# Side-chain review of a minibinder for an Acinetobacter DUF2384 protein

The target is a DUF2384 domain-containing protein from Acinetobacter.

Target sequence: MRVIEQMTNSEKVLAKAVLTAAQKIGLTHDQLAMILDINLSITNIDCCRFSLRQKEVALKLIRITVAVDTLSGGNISTIQHFMKYPNKITKGIPLDQIQNISELETVLQFVEGLQAKS

Starting binder sequence: PSKYELMFIKLKKLLKELAEKYSFILNVIIVPDSDDENTAYVVFETKEGELLFFEVRFTDNPGEPVDYKTPEDFIKEVDEFLKEYEAQ

This is the structural model for those sequences.
Amino acid sequence: MRVIEQMTNSEKVLAKAVLTAAQKIGLTHDQLAMILDINLSITNIDCCRFSLRQKEVALKLIRITVAVDTLSGGNISTIQHFMKYPNKITKGIPLDQIQNISELETVLQFVEGLQAKS
Amino acid sequence: PSKYELMFIKLKKLLKELAEKYSFILNVIIVPDSDDENTAYVVFETKEGELLFFEVRFTDNPGEPVDYKTPEDFIKEVDEFLKEYEAQ
């Protein structure tokens, strides 16, 4: 009982964090569901279970969001512009690139690299 | 900035200091909620690859387990948790 409640609470916080991240960077619910392979919403947040792979992907999305948020001074319009605008260094549109596992890591390394230098 | 934005700036500083206190902690991330301006999600990443999650809601009238009046009140509880976590 207590162990199940601890795991459920931890996964609830992860779910809330990744839903928030998706909203900030401009991912739709359908796009997020495809990336995570889970249909996550405010209405099913209490019953979601994440595999280890799904937790890793969720954390990467959260890390990207936080880095861009920091670089953008918390401005949602600026965050979404960054994500939607073609990036010469990552060689694509970040919002599209994060929907592909192989390019997700590229975007992550880029934005965290910028954050570390700032 | 709102009073909650100022509280989260302070929380971020205190969480960074707390993460540095524990050698098993690799990183800490704070995700402010998009809709609820007084709420944030805190994620610690351990060097072993585990994730420790906390939710905080700042309020003058704490009534739920995630409710705290100040960043310092929250940090005190997280610190106690991390001490117990490290000891096991």

All structures and binding effects described here are computed, and it would take experiments to confirm them.

## The sheet and the loop after strand 1

Design 1 makes V56A on the binder's third strand and scores about level with the start. Neither valine nor alanine keeps up contact with the target, which probably explains why trimming the side chain matters little. The starting sequence remains the current lead.

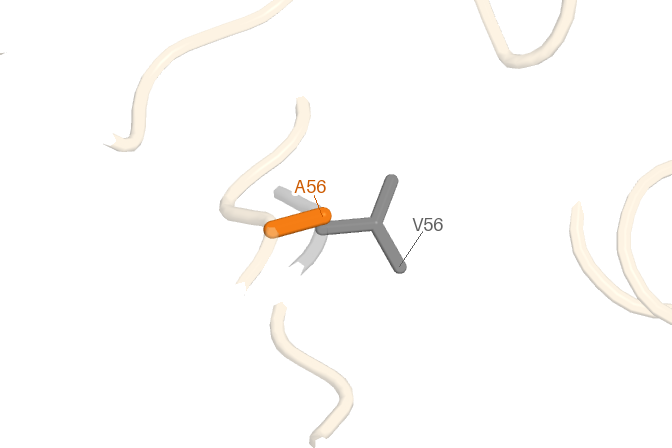
V56A, with no target residue near enough to draw; close-ups show the old side chain in gray, the new one in orange and target residues in blue. These views use one predicted model apiece and draw its polar contacts as dashes; the text counts only contacts that most of the models share.

Design 2, with E45Y on strand 2, is predicted to bind far worse. The glutamate only grazes target L59, and with tyrosine the complex cannot be modelled reliably. A bulky ring may not fit here, but there is no dependable structure to confirm that.

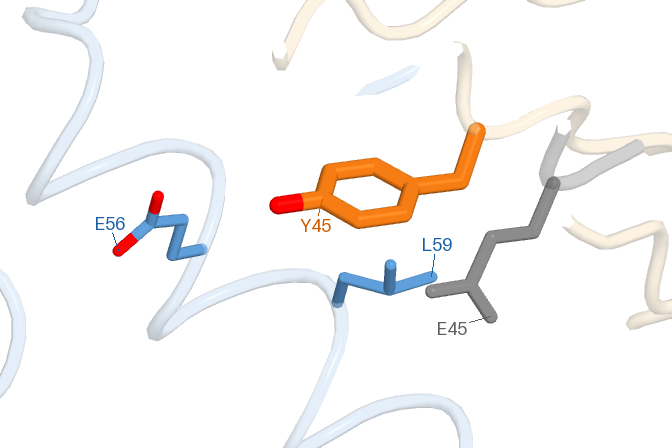
E45Y beside target E56 and L59.

Design 3 pairs N27R on strand 1 with S34T in the following loop, and scores far above the start. Binder S34 only brushes target T20, Q23 and K24, whereas threonine hydrogen-bonds to Q23 and rests against Q23 and K24, perhaps steadied by its extra methyl group. Binder N27 has no stable contact, and the arginine sits near target R63, a meeting of like charges that would normally be unfavorable. The threonine contacts are easier to rationalize, but neither mutation is tested alone. Both carry forward in the new lead.

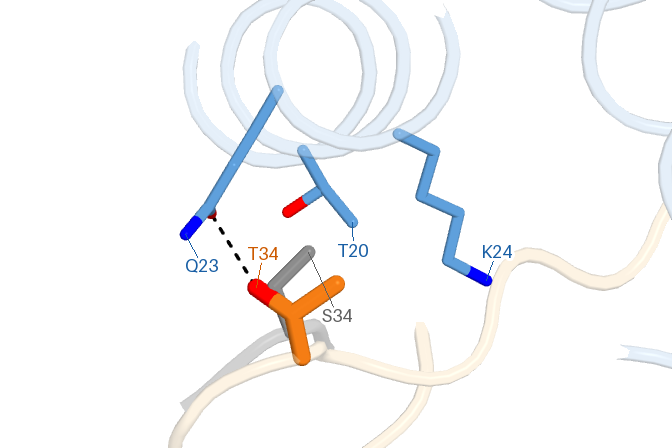
S34T with target T20, Q23 and K24.

## Helix 2 and the face of the sheet

In design 4, F81Y on helix 2 leaves predicted binding essentially unchanged. Phenylalanine lies against target R2, V3 and Q6, while tyrosine meets M7 instead. This looks like an even trade, and the mutation is not kept.

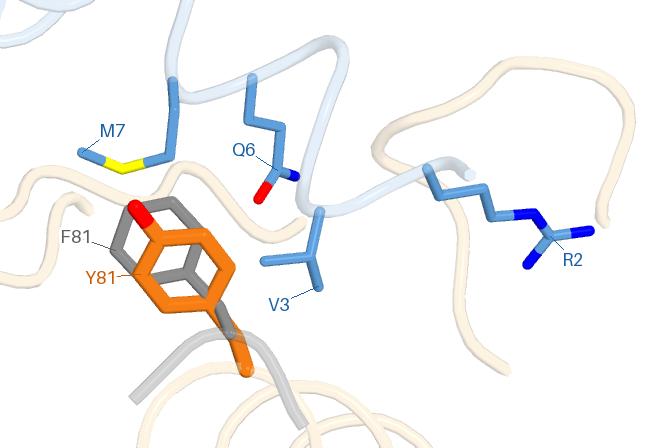
F81Y with target R2, V3, Q6 and M7.

Y41Q on strand 2, in design 5, is predicted to impair binding severely. The tyrosine covers V13, K16 and A17 on a target helix, and the glutamine variant has no trustworthy bound arrangement. A flexible polar side chain probably cannot replace the ring's broad surface against this patch.

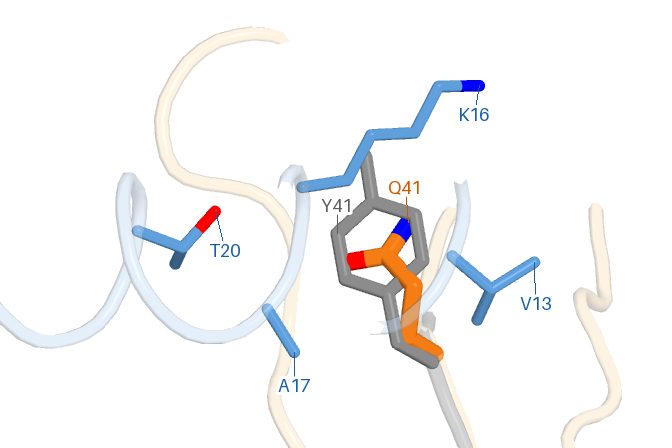
Y41Q facing target V13, K16, A17 and T20.

Design 6 reverses a charge on helix 2 with E77R and scores about the same as the current lead. The glutamate leans on target R2 and forms a salt bridge with it, while arginine just reaches target M1. The bridge seems dispensable, though the lead keeps E77.

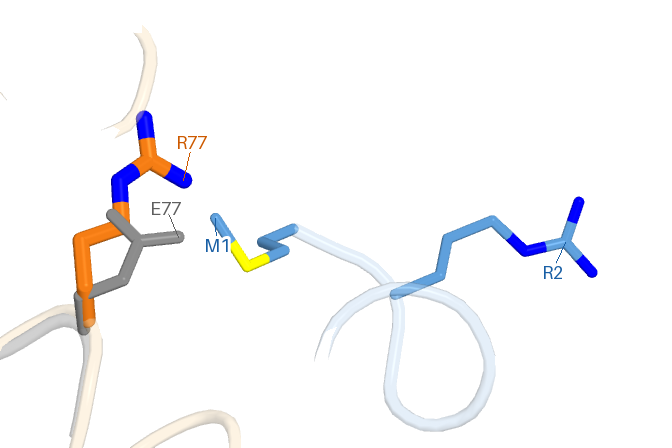
E77R near target M1 and R2.

With F53P on strand 3, design 7 is predicted to bind far better and becomes the current lead. Proline keeps the phenylalanine's contacts with target S10, V13 and L14 but loses a backbone hydrogen bond to Q6. Elsewhere, binder L51 gains contact with target L14 and K55, and binder Y41 loses target V13. The smaller residue may let the sheet settle more closely against the target.

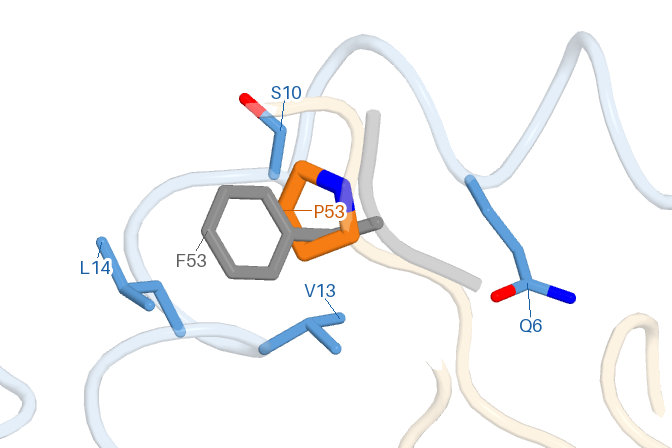
F53P with target Q6, S10, V13 and L14.

Design 8 carries P32A on strand 1 and scores on a par with the current lead, which stays in place. Both residues hydrogen-bond to target K24 through the backbone, so this contact apparently does not need the proline ring.

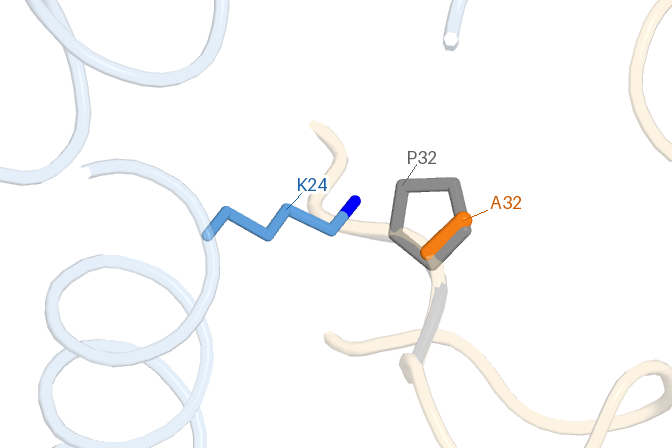
P32A next to target K24.

Design 9 combines Y41H on strand 2 with D67Q in a loop, and scores far below the current lead. Histidine still meets target K16 and A17, and binder position 67 has no lasting contact before or after. Binder T34 loses its packing against target Q23. These small shifts do not readily explain so large a drop, and this design cannot separate the two mutations.

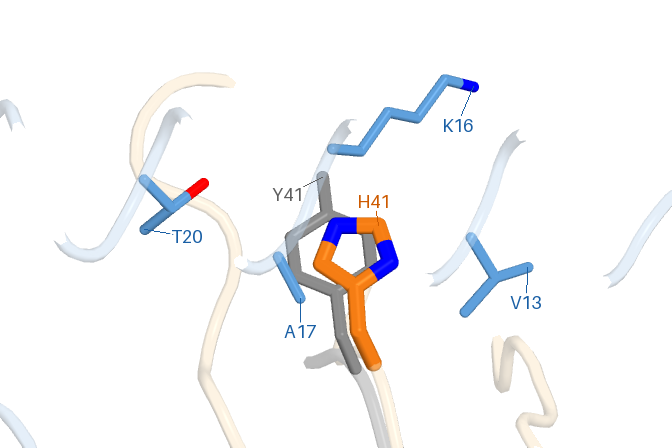
Y41H with target V13, K16, A17 and T20.

## The edge near the target's N-terminus

Design 10 puts E77K and F81Y together on helix 2, with little effect on predicted binding. In this comparison, neither original residue holds a steady contact. The lysine approaches the like charge of target R2, and the tyrosine rests on target Q6. The effects may be small or may cancel, and neither mutation is retained.

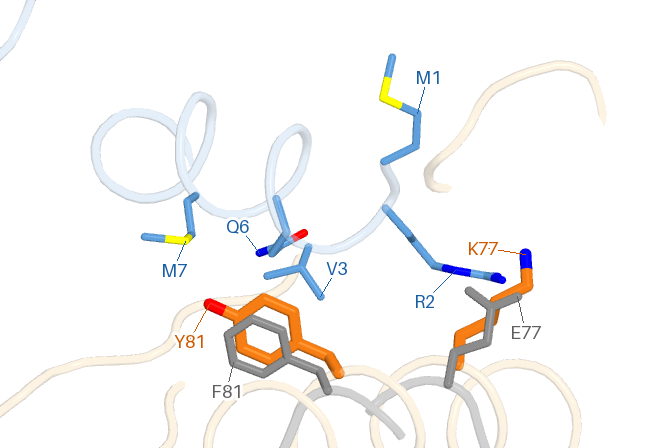
E77K and F81Y with target M1, R2, V3, Q6 and M7.

The loop mutation P62A leaves design 11 roughly tied with the current lead. Neither residue engages the target. Binder F81 picks up contact with target Q6, apparently to little benefit, and the lead keeps its proline.

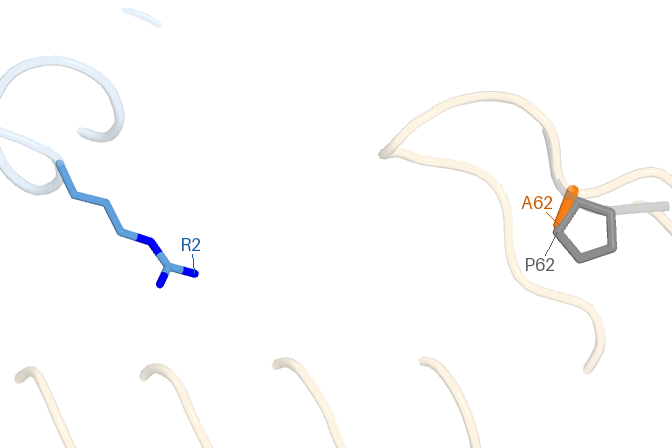
P62A with target R2.

Design 12, with Y68F in the same loop, is predicted to bind about as well as the current lead and does not replace it. Tyrosine has no persistent contact in this comparison, and phenylalanine only skims target R2, suggesting that the hydroxyl contributes little.

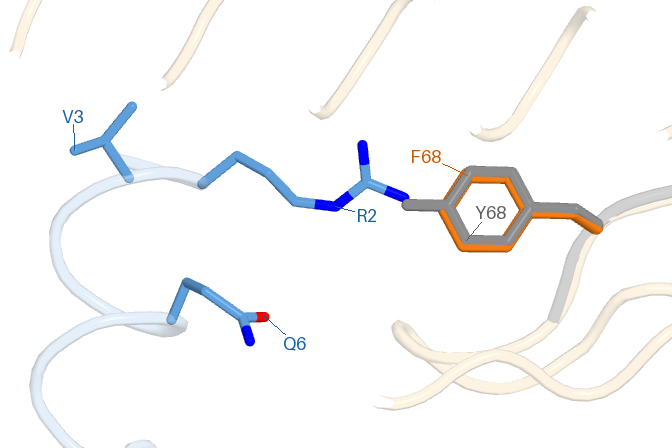
Y68F near target R2, V3 and Q6.

## The strands and their surroundings along the target helices

I29L on strand 1, in design 13, is predicted to improve binding and joins the lead. Both isomers sit against target I62, R63 and V66, a largely nonpolar patch if the arginine's stalk is included. The contacts alone do not explain the gain, though leucine branches farther from the backbone and may fit the surface better.

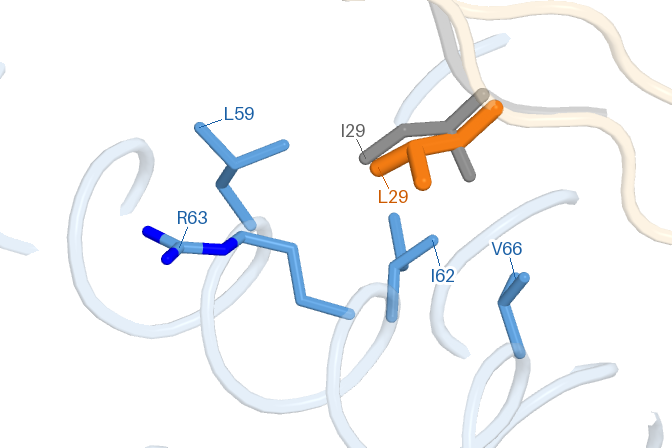
I29L facing target L59, I62, R63 and V66.

Design 14 introduces L52Y on strand 3 and scores about even with the current lead. Neither side chain has a sustained target contact, although neighboring binder L51 loses touch with target K55. The larger ring is tolerated but not carried forward.

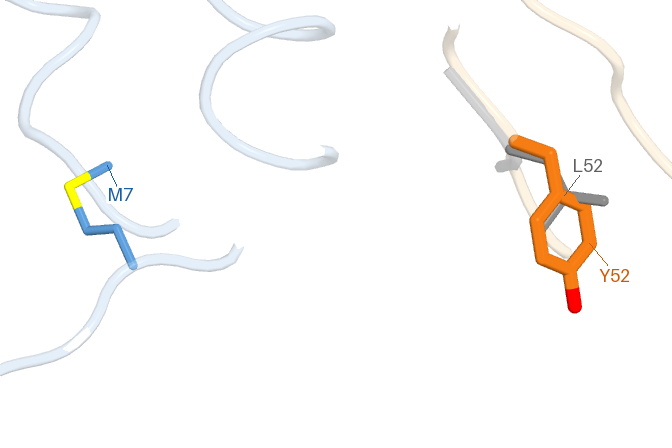
L52Y with target M7.

Predicted binding hardly moves with the loop mutation P65S in design 15. Proline's glancing contacts with target R2 and Q6 disappear with serine, so they probably add little. The lead is unchanged.

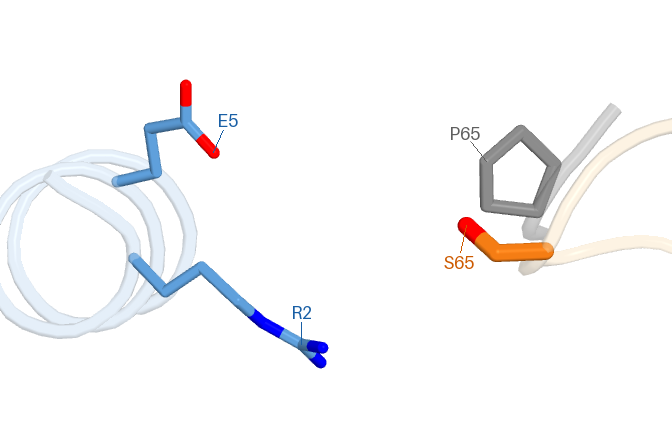
P65S near target R2 and E5.

Design 16 places L51K on strand 3 and scores close to the current lead, without displacing it. Leucine contacts target L14, K55 and L59; lysine gives up L14, keeps the others and forms a salt bridge with target E56. Binder L29 also gains target L59, while binder E45 now lies near the like charge of E56. The new bridge may be offset by that repulsion and the lost nonpolar contact.

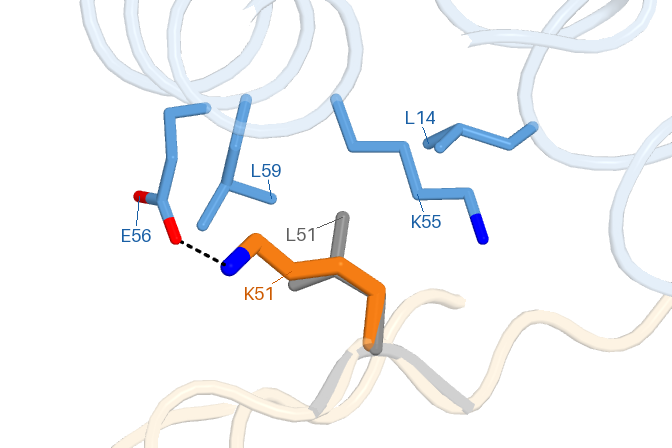
L51K with target L14, K55, E56 and L59.

Design 17, with P53A on strand 3, is predicted to bind much like the current lead, so proline stays. Alanine keeps the contacts with target S10, V13 and L14 and adds backbone hydrogen bonds to Q6 and S10. Binder Y41 and V43 gain target V13 and L14 respectively, and the backbone of binder L51 bonds to S10, while binder D33 loses its hydrogen bond to target T20. Since alanine serves about as well, the advantage over phenylalanine probably comes from small size more than from proline's rigidity.

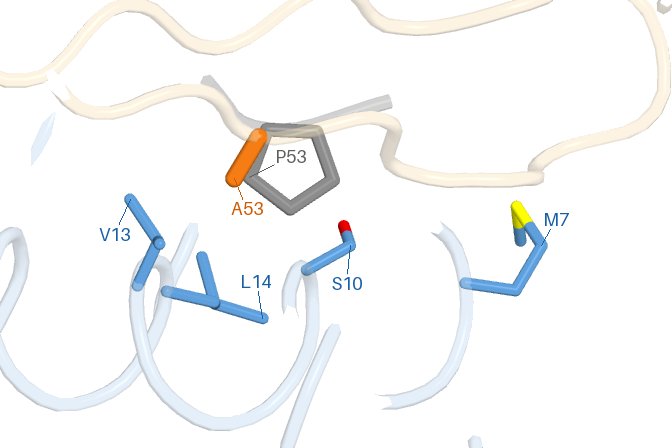
P53A with target M7, S10, V13 and L14.

Design 18 makes Y41H alone and scores below the current lead. Histidine preserves the contacts with target K16, A17 and T20 and adds a hydrogen bond to T20. Binder V31 gains target K24 and binder E77 bonds to the backbone of target R2 and V3, while binder E55 loses target V13. The added bonds apparently do not make up for a smaller, more polar ring. Y41H therefore likely contributes to the larger drop in design 9, although the two designs build on different leads.

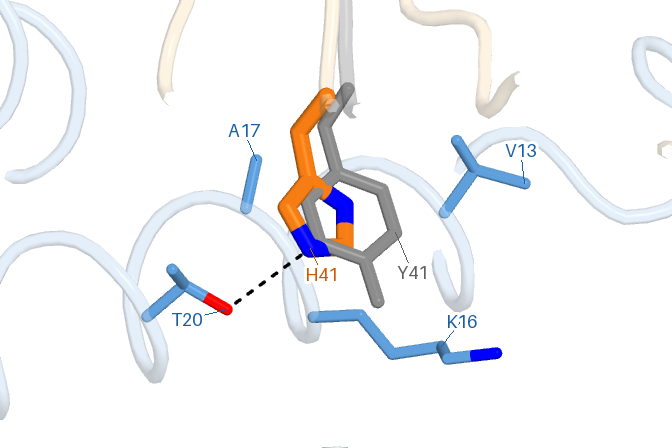
Y41H beside target V13, K16, A17 and T20.

## The interface as a whole

The best design overall is design 13. It carries N27R, I29L, S34T and F53P, and is predicted to bind far better than the start, with a confidently modelled interface.

Final binder sequence: PSKYELMFIKLKKLLKELAEKYSFILRVLIVPDTDDENTAYVVFETKEGELLPFEVRFTDNPGEPVDYKTPEDFIKEVDEFLKEYEAQ

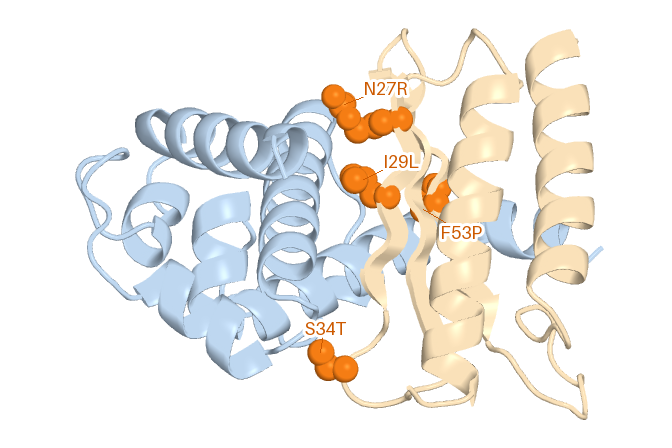
The whole final complex, with the target in pale blue, the binder in pale orange and side chains that differ from the start as orange spheres.

The predictions favor a binder sheet that lays well-fitted, mostly nonpolar side chains across the target's helices. Binder position 41 does best with tyrosine over target K16, A17 and T20. Position 53 favors a compact residue, proline or alanine, against target S10, V13 and L14. At position 29, leucine is preferred to isoleucine against target I62, R63 and V66. Threonine at 34, beside target Q23 and K24, is favored together with arginine at 27, though their separate contributions are unknown.

Around these positions, the models accept leucine or lysine at binder position 51, and proline or alanine at 32, where the backbone makes the contact. The mutations tried at binder positions 52, 56, 62, 65, 68, 77 and 81 make little predicted difference, even though several of these lie beside the target's N-terminus.

The predictions argue against glutamine or histidine at binder position 41, tyrosine at 45 and a return to phenylalanine at 53. On this surface, side-chain size and shape appear to be better guides to predicted binding than an extra hydrogen bond or salt bridge.